# Nanobody substitutions against a dihydrofolate reductase family protein

The target was a dihydrofolate reductase family protein from Candidatus Dojkabacteria.

Target sequence: MHITLLMAQSANGLICDKNGKEDFLSKENWQIFVDKAKEIGCLIWGRTTYEAVSSWGSGYLKQLIGVRKIILSRSKKLFLPMGFEQAMSVSEAVYNLESAGIDKALVSGGSQTNSAFTQAGLVDELILLVNPVLIGEGKGIFSGLDFEIGLKLEKITTEKNEIIKMVYKVLN

Starting nanobody, numbered sequentially along the chain: DVQLQESGGGLVQAGGSLRLSCAASGSTISDYQVGWWRQAPGKEREFVARIGRSGTKYLADSVKGRFTISIDSAENTLALQMNRLKPEDTAVYYCFAKRDRLYWGQGTQVTVSS

Predicted structure:
């Protein structure tokens, strides 16, 4: 299975502020994410990211209709609406998807989910959306795990609203 | 396609050592990213260690300094040397290989008694 990690970040590498808010990111980041999720057809989120997007209003999740959605959570009490599936771990998510004949997936947060996939060497491609804003306190793309993994730059483009899109191959 | 078979599991006292082996067949093991995951009773499977295709080694924080991962190209095998074992290292250990997809072994039981 080919796994792409896509994250929007501040110029200094933060994906949210200290309160978990992403208000500093423009709407273009969401559009790029949705387009990629639809292209790939399968999305993996951590529970915190799912809950954050769910709180933004009903229109956001509606744009992901037709995308297979996996929520990572160890909770046995997690209620998920139609069109969502739970996996209790990274290995369970990958096993279930490969068993279903799925050969591509998009991982897009939060920082603990990103770290678990990345440390395990499961991420093949990294897409960074770098926004023209600095955030003093917040969360990075990764948290809680120690690793150092090389990247090869494949492509860099300028998107709307002064977003720089960087595409890397992950050298696992 | 690659097939993986673990061996070397067993019962060991805390502070002891074990060496796990994973024999690969059907393909050359160095063509893959290879490593080990483990699953303790009642817990999810967790990452332990891996070797990338470049030969770079990655270890989980919980095993750094105690575990060493290596490939024997002549024998087409992956090894995990486990030193200073603790009861919390008790788990089924799974070998994995990744290229286009993930391949798993069937697992070998490691039990560390106090």
């Amino acid at each position: 299975m080919h796994i792409t990690l896509l994250m929007a970040q501040s110029a200094n590498g933060l994906i949210c502020d200290k309160n978990g808010k992403e208000d500093f990111l423009s709407k273009e980041n969401w559009q790029i994410f949705v387009d990629k999720a639809k292209e790939i057809g399968c999305l993996i989120w951590g529970r915190t990211t799912y809950e954050a997007v769910s709180s933004w209003g009903s229109g956001y999740l509606k744009q992901l209709i037709g995308v297979r959605k996996i929520i990572l959570s160890r909770s046995k009490k997690l209620f998920l609406p139609m069109g969502f599936e739970q996996a209790m771990s990274v290995s369970e998510a990958v096993y279930n998807l490969e068993s279903a004949g799925i050969d591509k997936a998009l991982v897009s947060g939060g920082s603990q989910t990103n770290s678990a996939f990345t440390q395990a060497g499961l991420v093949d491609e990294l897409i960074l959306l770098v926004n023209p804003v600095l955030i003093g306190e917040g969360k990075g793309i990764f948290s809680g795990l120690d690793f150092e993994i090389g990247l090869k730059l494949e492509k860099i483009t300028t998107e709307k609203n002064e977003i720089i899109k960087m595409v890397y191959k992950v050298l696992n | 396609d690659v097939q993986l078979q673990e061996s070397g599991g067993g019962l060991v006292q805390a502070g002891g050592s074990l060496r796990l082996s994973c024999a690969a067949s059907g393909s050359t093991i160095s063509d893959y990213q290879v490593g080990w995951w483990r699953q303790a009773p009642g817990k999810e499977r967790e990452f332990v260690a891996r070797i990338g295709r470049s030969g770079t080694k990655y270890l989980a924080d919980s095993v750094k300094g105690r575990f060493t991962i290596s490939i024997d190209s002549a024998e087409n095998t992956l090894a995990l040397q486990m030193n200073r074992l603790k009861p919390e290292d008790t788990a089924v250990y799974y070998c994995f290989a990744k290229r286009d997809r993930l391949y798993w072994g069937q697992g070998t039981q490691v039990t560390v008694s106090s």

All structures and changes in binding were computational predictions, not measurements.

## Trial 1: Ser54Thr + Leu59Pro + Lys98Ser

In the binder's CDR2, Ser54 and Leu59 only grazed target Asn172 and Gln119, respectively. Lys98 in CDR3 lay against target Leu122 and formed a salt bridge with Asp124. The substitutions were predicted to diminish binding greatly, leaving the starting design as the incumbent. No reliable bound structure emerged. Losing the salt bridge was a plausible cause, although proline could also have distorted the backbone.

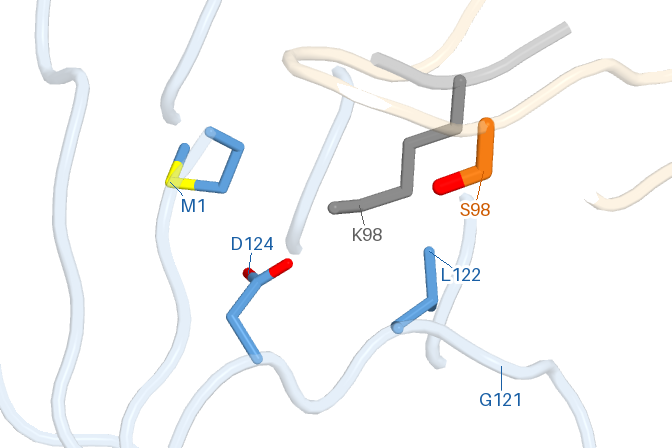
Lys98Ser, with the old side chain in gray, the new one in orange, and target Met1, Gly121, Leu122 and Asp124 in blue. The close-ups each come from a single predicted structure, whose polar contacts are dashed; only those that persist from model to model count as bonds in the text.

## Trial 2: Phe96Tyr + Lys98Val + Arg101Lys

Within CDR3, Phe96 brushed target Ala120, Lys98 paired with target Asp124, and Arg101 just reached target Met1 and Glu98. The variant was expected to be a weaker binder and was dropped. Tyr96 hydrogen-bonded to the Ala120 backbone and Lys101 rested on Glu98, but Val98 touched target Leu122 without a salt bridge. That loss, along with lost framework packing on target Ser91, may have outweighed the gains.

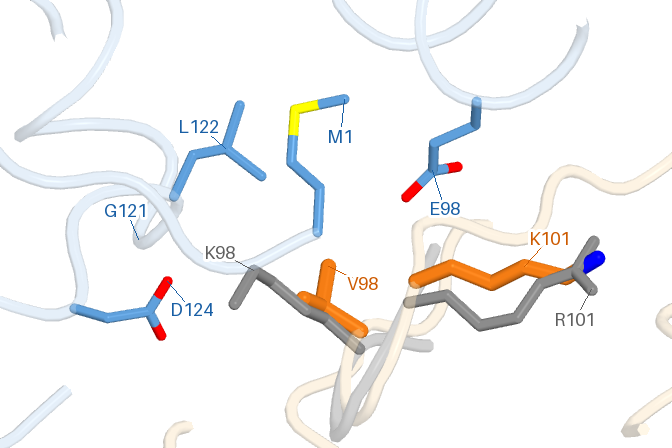
Lys98Val + Arg101Lys beside target Met1, Glu98, Leu122 and Asp124.

## Trial 3: Leu102Ile

Leu102 in CDR3 sat against a target helix, touching Val94 and hydrogen-bonding through its own backbone to Glu98. The substitution was predicted to boost binding, and the variant became the incumbent. Ile102 kept both interactions, so the contacts did not explain the gain. Its branching nearer the backbone may have suited the local conformation.

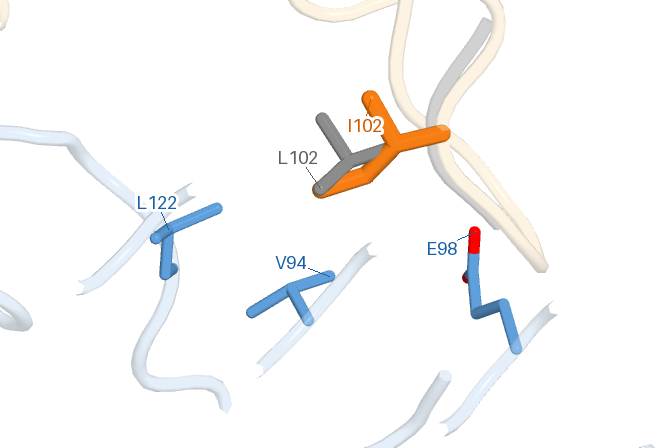
Leu102Ile with target Val94, Glu98 and Leu122.

## Trial 4: Arg50Gly + Gly52Arg

Arg50 in CDR2 hydrogen-bonded to the backbone of target Gln119 and lay across Ala120 and Gly121, while binder Gly52 skimmed target Asn172. The pair was predicted to be strongly deleterious and was discarded. Gly50 made no lasting contact, and Arg52 reached target Ile149 and Asn172 as binder Tyr58 lost its hold on Ile149. A nearby arginine apparently could not replace the side chain at position 50.

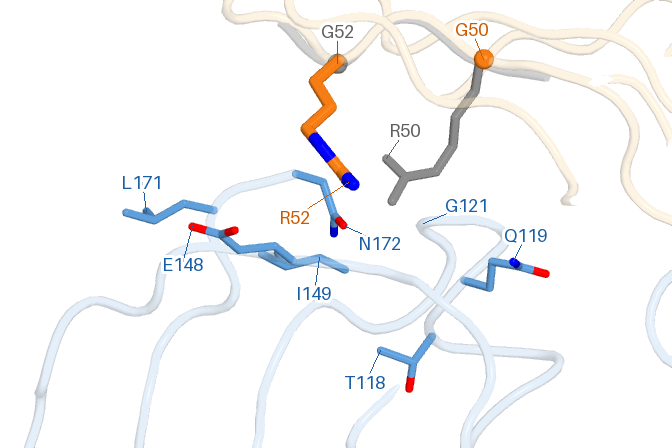
Arg50Gly + Gly52Arg near target Gln119, Gly121, Ile149 and Asn172.

## Trial 5: Leu59Ser

Leu59 in CDR2 made only marginal contact with target Gln119. With serine there, the design was expected to be a stronger binder and replaced the incumbent. Ser59 itself remained marginal, but the framework gained hydrogen bonds: from Asp61 to target Gln119 and the Asp146 backbone, and from the Arg45 backbone to target Ser91. The smaller, polar residue may have let its surroundings settle closer to the target.

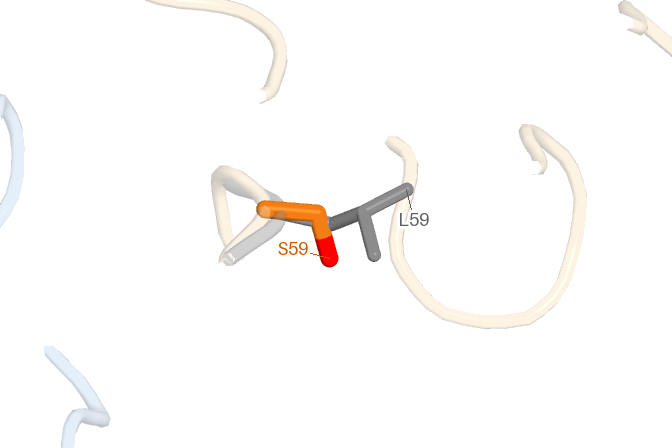
Leu59Ser, with no target residue near enough to be drawn.

## Trial 6: Gln33Tyr + Tyr58Arg + Lys98His

Gln33 in CDR1 hydrogen-bonded to the backbone of target Gly121, Tyr58 in CDR2 leaned on target Ile149, and Lys98 engaged target Leu122 and Asp124. Replacing them was predicted to diminish binding sharply, so the incumbent stood. The variant could not be placed with confidence. Histidine, shorter and mostly uncharged, probably served Asp124 poorly, though either accompanying substitution could have contributed.

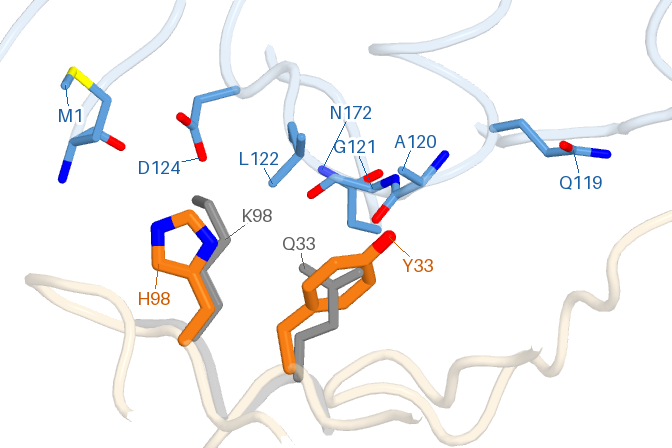
Gln33Tyr + Lys98His laid onto the earlier design's pose, near target Gly121, Leu122 and Asp124.

## Trial 7: Gly52Leu + Lys57Val + Asp100Arg

In CDR2, Gly52 grazed target Asn172 and Lys57 had no persistent partner. Asp100 in CDR3 shared a backbone hydrogen bond with target Met1. This combination was predicted to be highly deleterious and was set aside. Leu52 packed against Asn172, Val57 stayed unengaged and Arg100 preserved the backbone bond. Binder Tyr58 gained contact with target Glu148, but binder Asp61 lost its hydrogen bonds to target Gln119 and Asp146, suggesting an unfavorable shift in the fit.

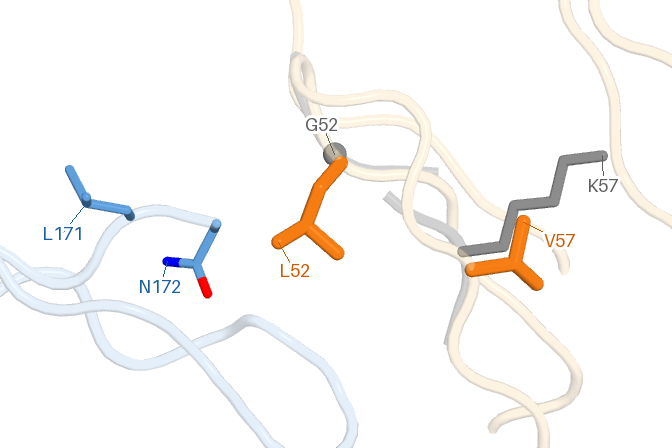
Gly52Leu + Lys57Val with target Leu171 and Asn172.

## Trial 8: Tyr58Met + Lys98Arg

Binder Tyr58 rested on target Ile149, and Lys98 met target Leu122 and Asp124. Together the substitutions were predicted to be beneficial, and both entered the incumbent. Flexible Met58 spread across target Gln119, Phe147 and Ile149. Arg98 retained the packing and salt bridge while adding hydrogen bonds to the target backbone at Met1, Gly121 and Leu122. Its broad guanidinium group seemed well suited to these loops, but either substitution could have supplied the gain.

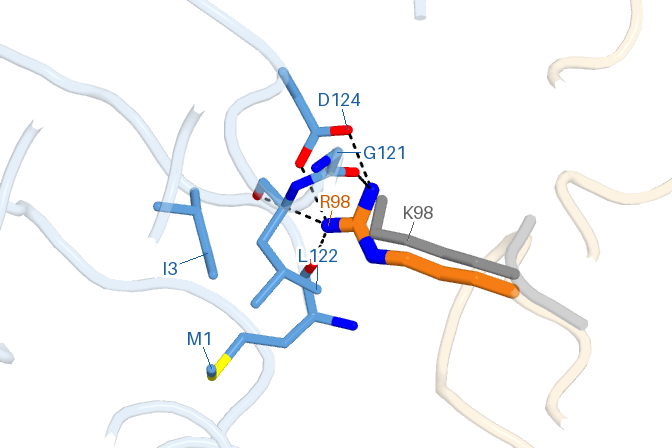
Lys98Arg among target Met1, Ile3, Gly121, Leu122 and Asp124.

## Trial 9: Arg50Gln + Ser54Ala

Binder Arg50 spanned target Gln119 to Gly121, whereas Ser54 scarcely reached target Asn172. The resulting design was expected to be a much weaker binder and was not kept. Gln50 only brushed that stretch and lost the hydrogen bond to Gln119, while Ala54 stayed peripheral. The shorter reach at position 50 was the likelier cause.

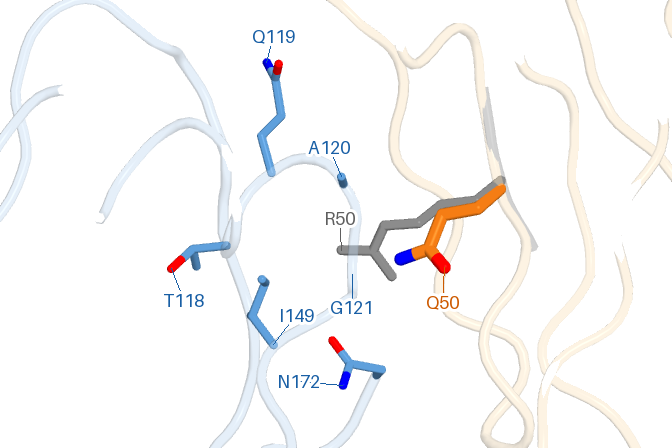
Arg50Gln opposite target Gln119, Ala120 and Gly121.

## Trial 10: Thr28Ser

Thr28 in CDR1 had no stable contact with the target. The substitution was predicted to be essentially neutral, and the incumbent was retained. Ser28 was equally unengaged, so the missing methyl group probably mattered little to the interface.

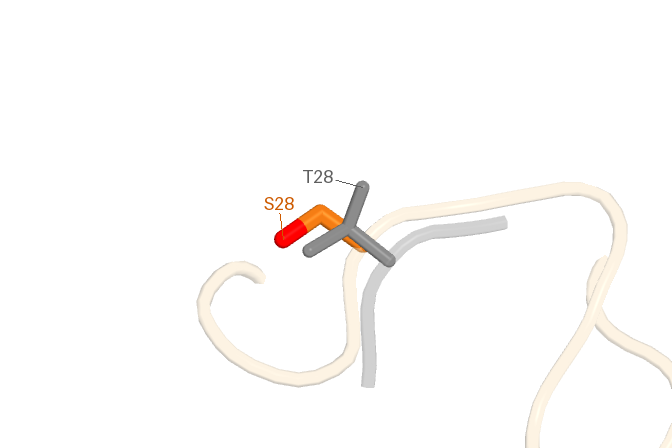
Thr28Ser, with no target residue within drawing range.

## Trial 11: Ile102Lys

Binder Ile102 touched target Val94 and bonded through its backbone to target Glu98. Lysine was predicted to diminish binding severely and was rejected. No dependable complex was obtained. A charged side chain was probably a poor match for hydrophobic Val94, even with acidic Glu98 nearby.

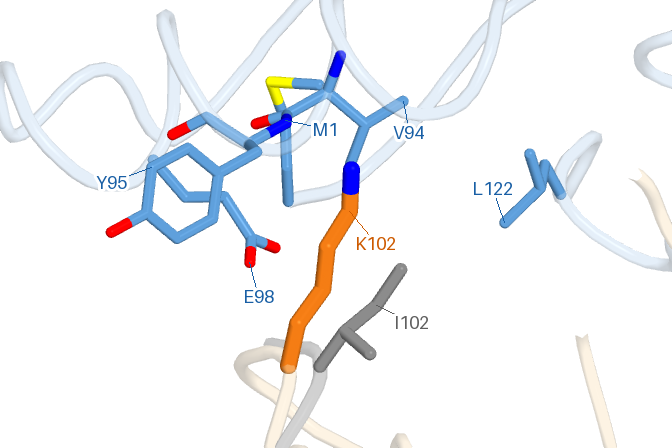
Ile102Lys laid onto the earlier design's pose, beside target Val94, Tyr95 and Glu98.

## Trial 12: Arg98Glu

Binder Arg98 paired with target Asp124 and hydrogen-bonded to the surrounding target backbone. Reversing its charge was predicted to be strongly deleterious, and arginine stayed. The variant's binding mode was uncertain, but glutamate would likely repel Asp124 and could not donate the same hydrogen bonds. This single substitution tied the penalty directly to position 98.

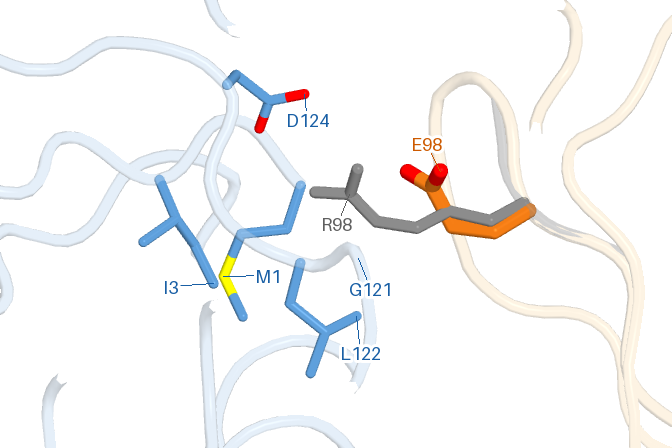
Arg98Glu with target Met1, Gly121, Leu122 and Asp124.

## Trial 13: Thr28Ser + Arg50Tyr + Met58Asn

On the binder, Thr28 was unengaged, Arg50 covered target Gln119 to Gly121, and Met58 touched target Gln119, Phe147 and Ile149. The set was predicted to boost binding and was carried forward whole.

Tyr50 kept the packing on Ala120 and Gly121 and traded the Gln119 hydrogen bond for one to target Asn172. Asn58 touched only Phe147, and Ser28 remained free. Binder Arg53 gained a backbone bond with Asn172 and Ser54 settled on target Leu171, although framework Lys64 lost its salt bridge to target Asp146. Tyrosine's ring and hydroxyl may have helped seat CDR2 on the target's C-terminus, but their contribution was not isolated.

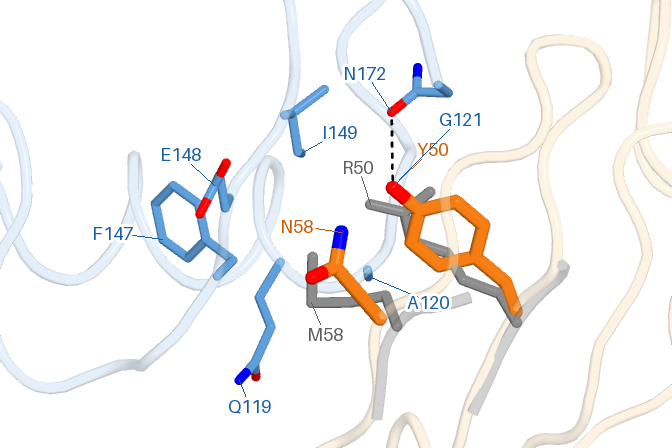
Arg50Tyr + Met58Asn near target Ala120, Gly121, Phe147 and Asn172.

## Trial 14: Tyr50Arg + Arg98Ile + Ile102Asp

In the incumbent, Tyr50 linked target Ala120, Gly121 and Asn172, Arg98 held target Asp124, and the Ile102 backbone bonded to target Glu98. The variant was expected to be a far weaker binder and was abandoned. It yielded no trustworthy bound arrangement. Removing the salt bridge and placing an acid near Glu98 were both plausible liabilities, inseparable here from the loss of tyrosine.

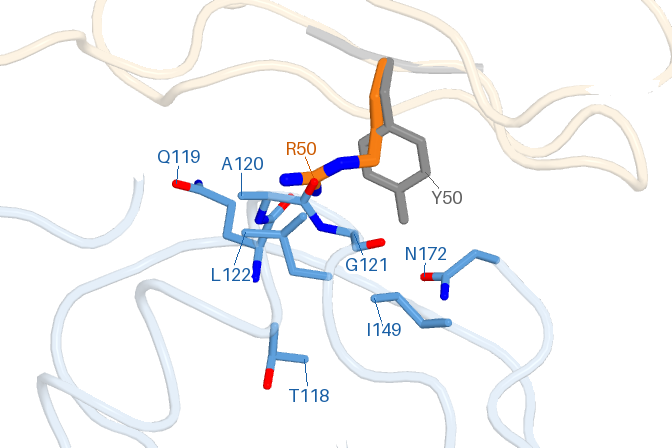
Tyr50Arg laid onto the earlier design's pose, with target Gln119, Ala120, Gly121 and Asn172.

## Trial 15: Tyr50Ala

Binder Tyr50 lay over target Ala120 and Gly121 and hydrogen-bonded to Asn172. Trimming it to alanine was predicted to diminish binding greatly, so tyrosine remained. Ala50 had no sustained contact, and binder Trp37 and Asn58 came away from target Leu122 and Phe147, respectively. Gains elsewhere did not compensate, supporting the inference that position 50 needed a large side chain.

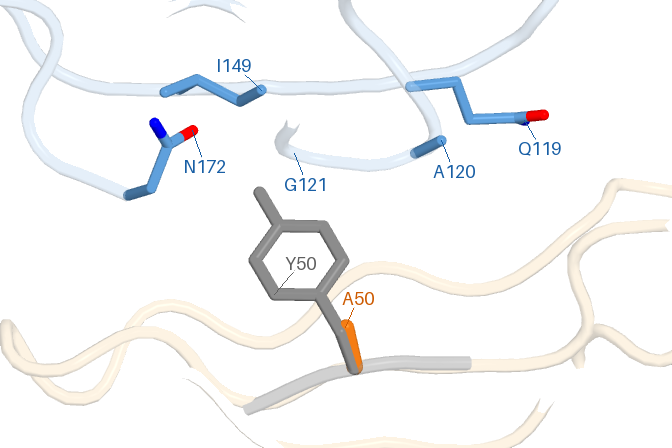
Tyr50Ala facing target Ala120, Gly121 and Asn172.

## Trial 16: Tyr50Arg + Ile102Leu

These substitutions restored starting residues where Tyr50 contacted target Ala120, Gly121 and Asn172 and Ile102 bonded to target Glu98. They were predicted to be highly deleterious, and neither was adopted. Arg50 recovered its bond to target Gln119 and Leu102 touched target Val94, but binder Ser54 lost its contacts with Leu171 and Asn172. A looser grip on the target's C-terminus may have compounded the disadvantage of leucine seen in trial 3.

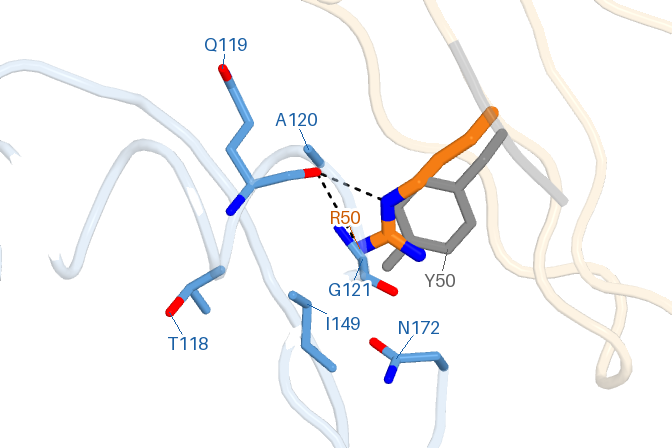
Tyr50Arg alongside target Gln119, Ala120, Gly121 and Asn172.

## Trial 17: Gln33Asn + Gly52Leu

Binder Gln33 hydrogen-bonded to the backbone of target Gly121, and Gly52 lightly touched target Asn172. This design was expected to be a much weaker binder, leaving the incumbent in place. Its position on the target was unresolved. Asparagine may have been too short to reach Gly121, or leucine may have crowded CDR2.

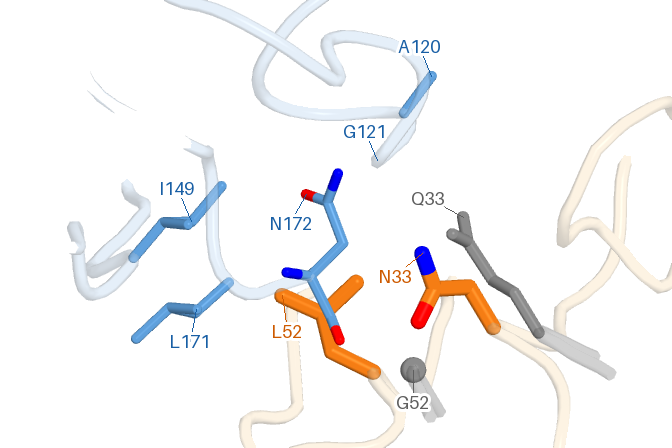
Gln33Asn + Gly52Leu near target Gly121, Leu171 and Asn172.

## Trial 18: Ser54Arg + Thr56Ile + Arg98Asp

Ser54 and Thr56 in CDR2 held target Leu171 and Asn172 through packing and hydrogen bonds, while Arg98 paired with target Asp124. The substitutions were predicted to diminish binding drastically and were discarded. No credible complex was modelled. Repulsion between binder Asp98 and Asp124 would fit trial 12, and losing the Thr56 hydroxyl may have added to the cost.

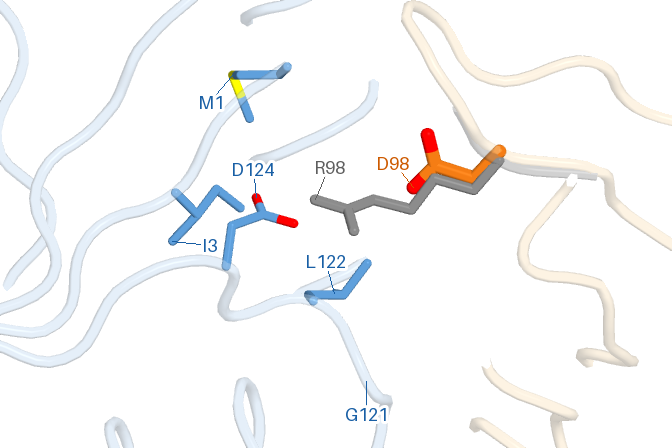
Arg98Asp laid onto the earlier design's pose, by target Met1, Gly121, Leu122 and Asp124.

## Thr28Ser + Arg50Tyr + Tyr58Asn + Leu59Ser + Lys98Arg + Leu102Ile

The best design overall came from trial 13 and differed from the start by these substitutions. It was expected to be a far stronger binder than the starting nanobody, with a confidently modelled interface.

Final sequence: DVQLQESGGGLVQAGGSLRLSCAASGSSISDYQVGWWRQAPGKEREFVAYIGRSGTKNSADSVKGRFTISIDSAENTLALQMNRLKPEDTAVYYCFARRDRIYWGQGTQVTVSS

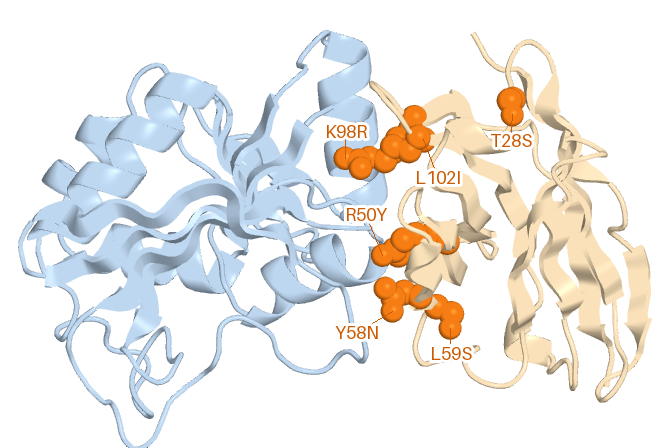
The whole final complex, with the target in pale blue, the binder in pale orange and side chains that differ from the start as orange spheres.

## What the target wanted from a binder

The predictions favored a long, positive side chain at binder position 98, with arginine reaching both target Asp124 and the neighboring backbone. At position 50 they favored a large residue covering target Ala120 and Gly121, with tyrosine also engaging Asn172. Isoleucine was preferred to leucine or lysine at 102, and serine to leucine at 59. Position 58 accommodated methionine or asparagine in combinations, and serine at 28 was neutral alone.

The modelled interface also rested on binder Gln33, the framework aromatics Trp37 and Phe47, hydrogen bonds from Asp61, and the hold of Arg53, Ser54 and Thr56 on the target's C-terminus.

The predictions argued against acidic or uncharged residues at binder position 98, shorter residues at 50 and charge at 102. Replacing Gln33 or enlarging Gly52 also looked unfavorable, though neither was tested alone.